The target was a tRNA-dihydrouridine synthase from an uncultured Campylobacter species, possibly a single domain of the enzyme. Its site was a helical surface of mixed hydrophobic, polar and charged side chains, and the binder was an antibody Fv.

Target sequence: EIKTGERASDALKREVVLYHFSQMLSHYGSHGVAIFRKHLHEYSKGRENAASFREQINHVTTESEMTRLIEKFFS

Starting binder: VH: QVQLTESGPGLVAPSQSLSITCTVSGFSLSSNFVHWVRQPPGKGLEWLVVISLRGYGFYNSALKSRLSISKDNSKSQVFLKMNSLQTDDTAMYYCARGVNMDYWGQGTTLTVSS VL: DIELTQSPATLSVTPGDSVSLSCRASQSVGTYLHWYQQKSHESPRLLIKYASTLESGIPSRFSGSGSGTDFTLSINSVETEDFGMYFCQQNLDFPLTFGGGTKLEIK

The predicted pose of the binder on its target:
């Protein structure tokens, strides 16, 4: 059976973003966190609270904190 | 030791459904993506779906209406269902670990024939 | 969908030769391009990830290069165990796609 708990485009976007973040960590290791900030700036364009989100992620250096911010912003 | 093992019915009649299972060991489904990929005899590889860490499926859109994916983390199993089988669904079906597909199972053959 | 075109379809060589296999993408995939080897009756095996990073356990005679749309897998001094199929795969955009493959065979 198809999983159907999520229908909002934000939930789908969140899962795409998290997949991409996993690729960055796989590719660059812990440096992937900082490198991914540029991609998150692009993903956040046009969304409510994007400027606040961009401020928050600019100083994040850990996978766990970045994951938490992504999950919150794209909820 | 990382291992993936596919199991399925082998032979299925047209119009019926496929259910195949990927059983994994040596890694956790809560922290690793798993893909399904198929290969018709003598042909190339076709990506079908990946299941995310939270259990969401990203499906190949050409097949999305017929596919569903789920998993049971505690049993270390990923489940693929495909409905409305046709003869051109005959292929080897593989599961593969992680965003890079760095480990693959040995595959399980599906033959769709009347 | 991003199409990957591999050439040549078949490459016949003698052990000891050095070869290059081509993969071209219909649109840029950056460096999100992987290479897999598949020997007869076996599952695919990851060789090169992210265009140029050699996977652990893969012999150093394999190397990858390229970015954007043009990618090359090189094998320096082909060994008998290298004969088989080689596939490129892009992992930038869903659906993930594979190239059609290049068969490396003994001359």
């Amino acid at each position: 059976e198809i999983k159907t708990g999520e229908r909002a485009s934000d939930a789908l976007k969140r899962e795409v973003v998290l997949y991409h973040f996993s690729q960055m960590l796989s590719h660059y290791g812990s440096h992937g966190v900082a490198i991914f900030r540029k991609h998150l700036h692009e993903y956040s364009k046009g969304r409510e609270n994007a400027a606040s989100f961009r401020e928050q992620i600019n100083h994040v250096t850990t996978e766990s904190e970045m994951t938490r911010l992504i999950e919150k912003f794209f909820s | 030791q990382v291992q993936l093992t596919e199991s399925g019915p082998g032979l299925v009649a047209p119009s019926q459904s496929l259910s195949i299972t990927c059983t994994v060991s040596g890694f956790s489904l809560s922290s690793n993506f798993v893909h399904w990929v198929r290969q018709p005899p003598g042909k190339g590889l076709e990506w079908l779906v990946v299941i995310s860490l939270r259990g969401y499926g990203f499906y190949n859109s050409a097949l999305k209406s017929r596919l569903s994916i789920s998993k049971d983390n505690s049993k270390s199993q990923v489940f693929l269902k495909m409905n409305s089988l046709q003869t051109d669904d005959t292929a080897m079906y593989y599961c593969a670990r992680g965003v890079n597909m760095d480990y693959w199972g040995q595959g399980t053959t599906l033959t769709v024939s009347s | 969908d991003i199409e990957l075109t591999q050439s040549p379809a078949t490459l016949s060589v003698t052990p000891g030769d050095s070869v290059s296999l081509s993969c071209r993408a219909s649109q840029s995939v950056g460096t999100y391009l992987h290479w897999y080897q598949q020997k007869s009756h076996e599952s695919p095996r990851l060789l090169i990830k992210y265009a140029s990073t050699l996977e652990s356990g893969i012999p150093s005679r394999f190397s990858g290069s390229g970015s954007g749309t043009d990618f090359t897998l090189s094998i320096n001094s082909v060994e008998t165990e290298d004969f088989g199929m080689y596939f490129c795969q892009q992992n930038l955009d869903f659906p993930l796609t594979f190239g059609g493959g290049t068969k490396l065979e003994i001359k």

Numbering is sequential along each chain and follows no antibody scheme. Binder residues are marked heavy-chain or light-chain. In the starting model, CDR-H2 lay along target Leu12, Glu15 and Val16, both chains surrounded target Tyr19, and CDR-H3 and the light chain covered the stretch out to target His27. All structures and all effects on binding were computed, not measured.

The first mutant put serine in place of light-chain Phe94, in CDR-L3, and the model indicated much weaker binding than for the starting design, the initial incumbent. The phenyl ring had rested against target Tyr19, and without it the binder could not be placed reliably. A small polar side chain probably left the tyrosine poorly covered.

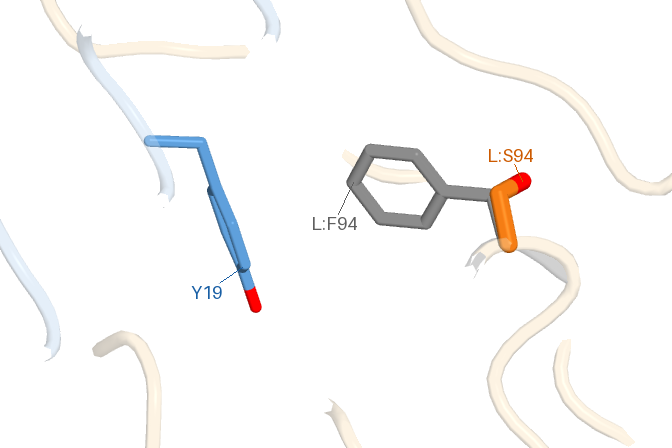
Serine (orange) in place of light-chain Phe94 (gray), overlaid on the incumbent's pose, with target Tyr19 (blue). These views use one predicted model apiece and draw its polar contacts as dashes; some don't hold up in repeat predictions, and the text doesn't count them.

Computationally, the binder with leucine in place of light-chain Phe94 bound less well than the incumbent. No dependable pose emerged to show whether the contact with target Tyr19 survived. Leucine keeps much of the hydrophobic bulk, which may explain why it cost less than serine, but it offers no aromatic face.

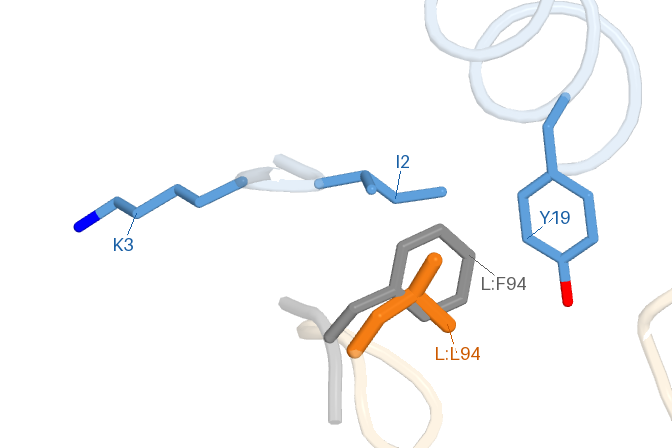
Leucine in place of light-chain Phe94, with target Ile2, Lys3 and Tyr19.

Glycine in place of heavy-chain Phe33, in CDR-H1, was judged about equal to the incumbent in predicted binding and was not kept. The ring had lain against target Tyr19 and Ser22, whereas glycine made no lasting contact and the binder sat differently. The tie therefore said little about the ring's value in the original arrangement.

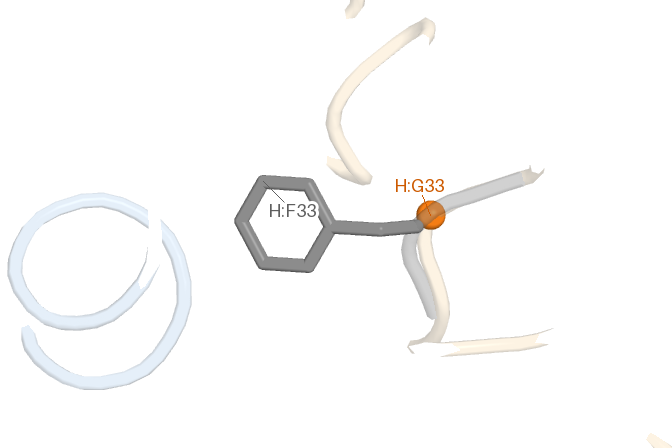
Glycine in place of heavy-chain Phe33, with the incumbent overlaid on the new pose and no target residue near enough to draw.

Set against the incumbent, arginine in place of heavy-chain Phe33 came out far worse in the prediction. Packing against target Tyr19 and Ser22 gave way to an uncertain pose. One plausible cause was the cost of partly burying a positive charge beside two uncharged residues.

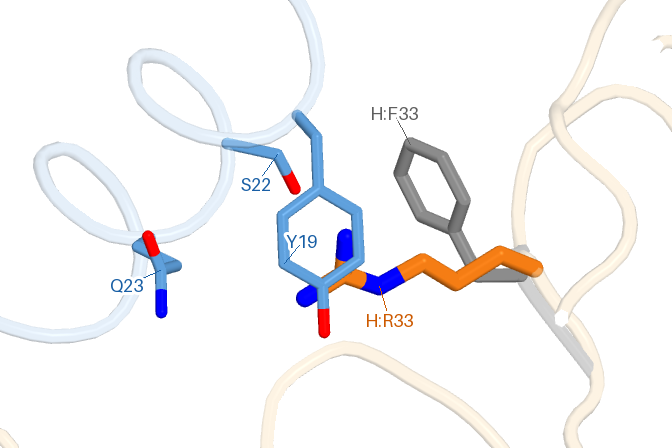
Arginine in place of heavy-chain Phe33, overlaid on the incumbent's pose, with target Tyr19, Ser22 and Gln23.

The predicted outcome for histidine in place of light-chain Tyr50, in CDR-L2, was a wash, and the incumbent stayed. Histidine preserved the hydrogen bond to target Ser26 and the packing against target Ser26 and His27, but lost the bond to the backbone of target Gln23. A smaller polar ring apparently sufficed here.

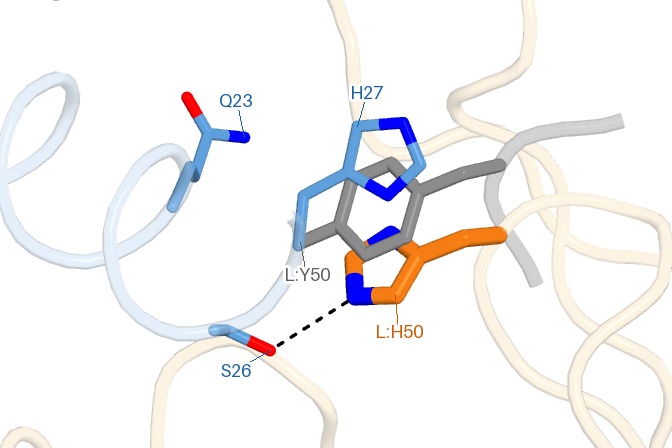
Histidine in place of light-chain Tyr50, with target Gln23, Ser26 and His27.

By the model's account, glutamine in place of heavy-chain Val50, in CDR-H2, likely weakened binding a great deal. Valine had sat against target Tyr19, and the mutant had no trustworthy pose. The longer, polar side chain may have crowded the tyrosine or buried an amide without partners.

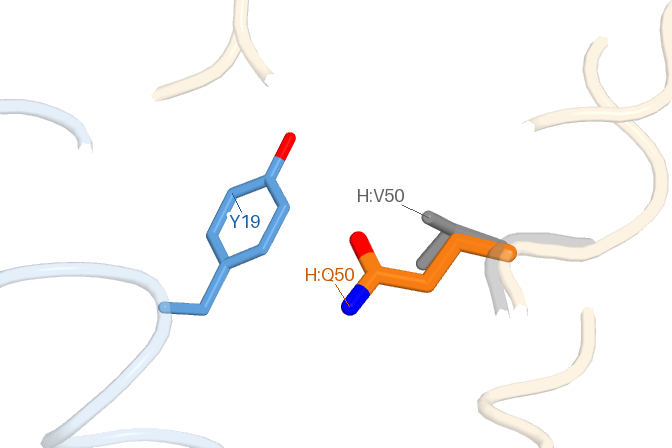
Glutamine in place of heavy-chain Val50, overlaid on the incumbent's pose, with target Tyr19.

In the calculations, the binder carrying aspartate in place of heavy-chain Ser52, also in CDR-H2, compared unfavorably with the incumbent. The serine had formed a hydrogen bond with target Glu15. The mutant's pose was unresolved, but exchanging a donor for a negative charge beside a glutamate would be expected to cause repulsion.

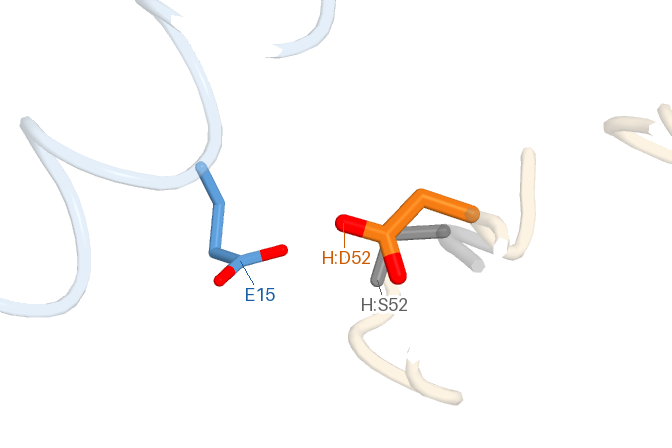
Aspartate in place of heavy-chain Ser52, overlaid on the incumbent's pose, with target Glu15.

Serine in place of heavy-chain His35, in CDR-H1, was assessed next, and its modelled binding was far below the incumbent's. The histidine had pressed against target Tyr19, while the mutant could not be positioned with confidence. Shortening the side chain probably opened a gap beside the tyrosine.

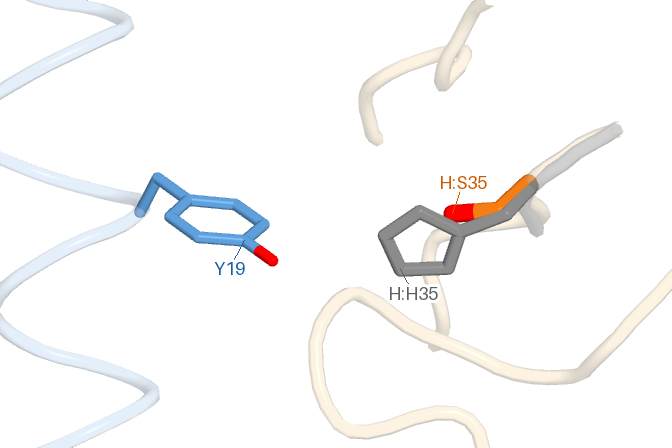
Serine in place of heavy-chain His35, overlaid on the incumbent's pose, with target Tyr19.

For valine in place of light-chain Phe94, the prediction was much poorer binding than the incumbent's. The ring that had met target Tyr19 was gone, and again no reliable pose was found. Together with serine and leucine, this suggested that the position needed size and reach as well as hydrophobicity.

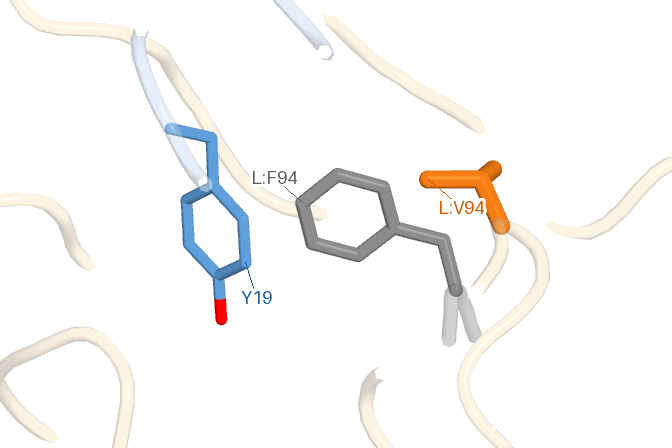
Valine in place of light-chain Phe94, with target Tyr19.

The computed result for valine in place of heavy-chain Phe33 was roughly a draw, leaving the incumbent unchanged. As with glycine, the binder took a different pose, and the position gave up target Tyr19 and Ser22 without finding a consistent partner. The contacts did not explain the tie.

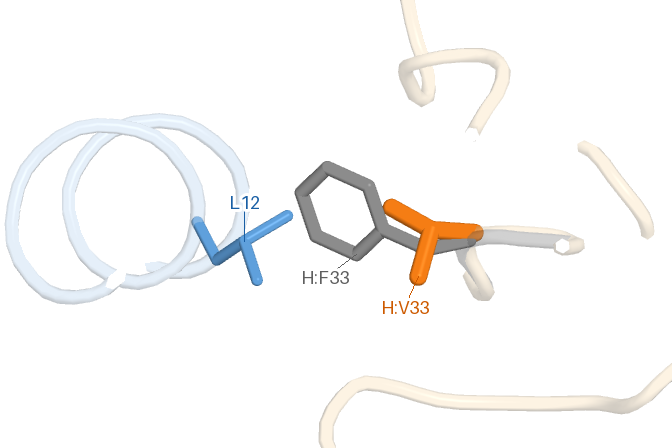
Valine in place of heavy-chain Phe33, with the incumbent overlaid on the new pose and target Leu12 shown.

According to the model, phenylalanine in place of heavy-chain Tyr56, in CDR-H2, likely enhanced binding greatly. Tyrosine had packed against target Glu15 alone, whereas phenylalanine also reached target Leu12. Removing the hydroxyl probably let the ring settle on the nonpolar surface formed by the leucine and the glutamate's carbon chain. This mutant became the incumbent.

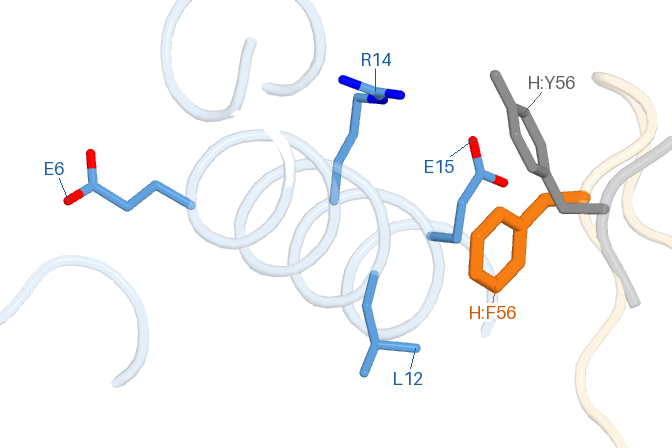
Phenylalanine in place of heavy-chain Tyr56, with target Glu6, Leu12, Arg14 and Glu15.

Computationally, the binder with serine in place of heavy-chain Phe33 bound far less well than the new incumbent. Contact with target Tyr19 and Ser22 was lost, the pose changed, and serine had no stable partner. Glycine and valine had lost the same contacts without penalty, though in the earlier background, so that loss alone did not account for the result.

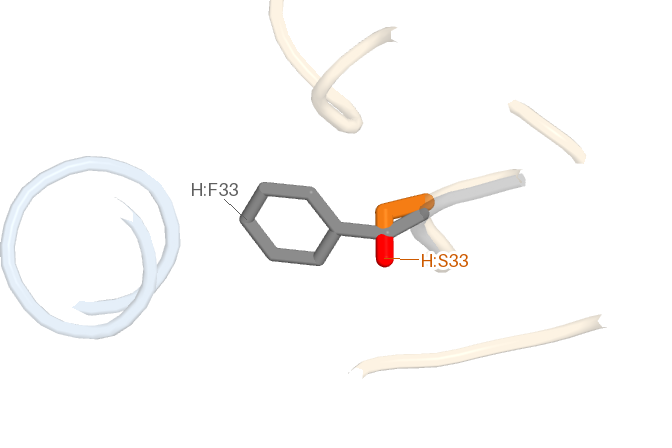
Serine in place of heavy-chain Phe33, with the incumbent overlaid on the new pose and no target residue near enough to draw.

Isoleucine in place of heavy-chain Phe58, in CDR-H2, was weighed against the incumbent, and its predicted binding was better. It touched the same target residues as the ring: Leu12, Glu15 and Val16. Elsewhere, heavy-chain Phe56 gained contact with target Ala11, and heavy-chain His35 and Val50 recovered the packing against target Tyr19 seen in the starting design. The smaller, branched side chain may have let its neighbors sit closer. This mutant, carrying both CDR-H2 substitutions, became the incumbent.

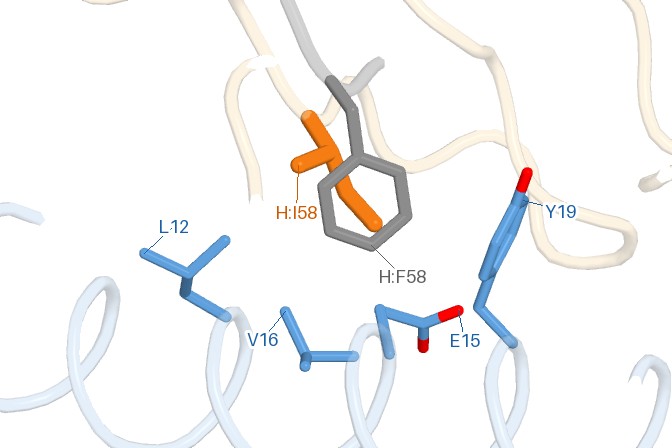
Isoleucine in place of heavy-chain Phe58, with target Leu12, Glu15, Val16 and Tyr19.

Against that incumbent, asparagine in place of light-chain Leu92, in CDR-L3, came out about level in the prediction and was not adopted. The leucine's backbone had made a hydrogen bond to target His20, while asparagine had no persistent contact. That bond seemingly contributed little.

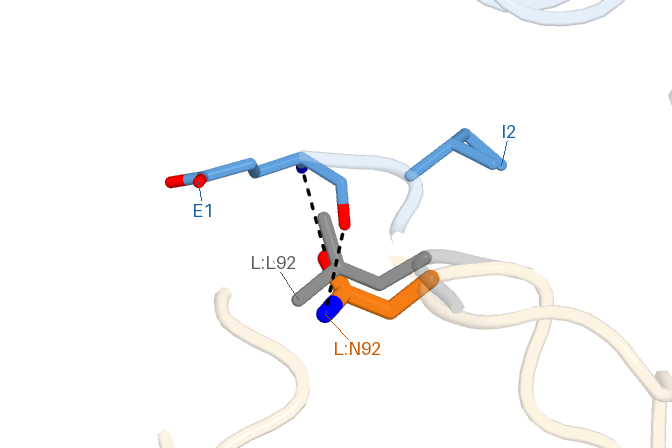
Asparagine in place of light-chain Leu92, with target Glu1 and Ile2.

The modelled outcome for tyrosine in place of heavy-chain Phe33 was neither a clear gain nor a clear loss, and the incumbent stood. Tyrosine still lay against target Tyr19 and added a hydrogen bond to its backbone, but no longer touched target Ser22. Light-chain Tyr32 also gained contact with target Met24. These changes may have roughly cancelled.

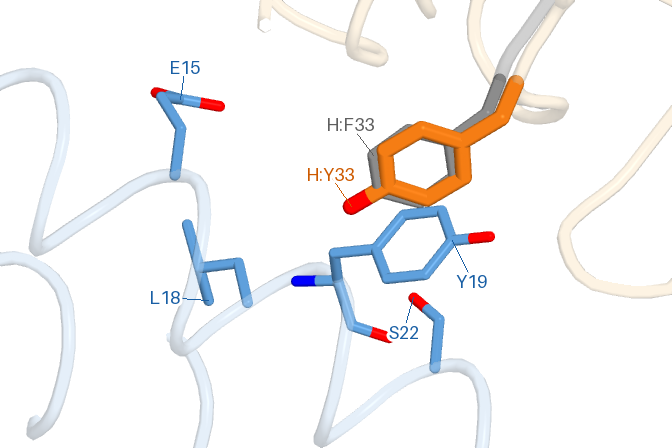
Tyrosine in place of heavy-chain Phe33, with target Glu15, Leu18, Tyr19 and Ser22.

The best design overall carried phenylalanine in place of heavy-chain Tyr56 and isoleucine in place of heavy-chain Phe58. It was predicted to bind far better than the starting design, and its interface was modelled with confidence.

Final binder: VH: QVQLTESGPGLVAPSQSLSITCTVSGFSLSSNFVHWVRQPPGKGLEWLVVISLRGFGIYNSALKSRLSISKDNSKSQVFLKMNSLQTDDTAMYYCARGVNMDYWGQGTTLTVSS VL: DIELTQSPATLSVTPGDSVSLSCRASQSVGTYLHWYQQKSHESPRLLIKYASTLESGIPSRFSGSGSGTDFTLSINSVETEDFGMYFCQQNLDFPLTFGGGTKLEIK

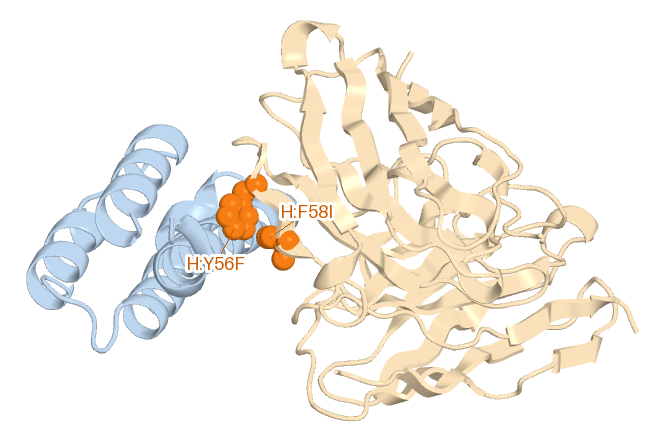
The final complex, with the target pale blue, the binder pale orange, and heavy-chain Phe56 and Ile58 as orange spheres.

The predictions favored a close enclosure of target Tyr19, with an aromatic ring at light-chain 94, histidine at heavy-chain 35 and a compact hydrophobic residue at heavy-chain 50. The gains came beside target Ala11, Leu12, Glu15 and Val16, from a ring without a hydroxyl at heavy-chain 56 and a branched aliphatic side chain at heavy-chain 58. Serine suited heavy-chain 52 as a donor to target Glu15, and either tyrosine or histidine served at light-chain 50 beside target Ser26. Light-chain Asn91 and heavy-chain Val99 and Asn100 supplied further hydrogen bonds but were not varied. At heavy-chain 33, phenylalanine or tyrosine preserved the pose, glycine or valine tied in a different one, and arginine or serine fared very poorly. The predictions also argued against shrinking light-chain 94 or heavy-chain 35, putting a longer polar residue at heavy-chain 50, or facing target Glu15 with an acid at heavy-chain 52.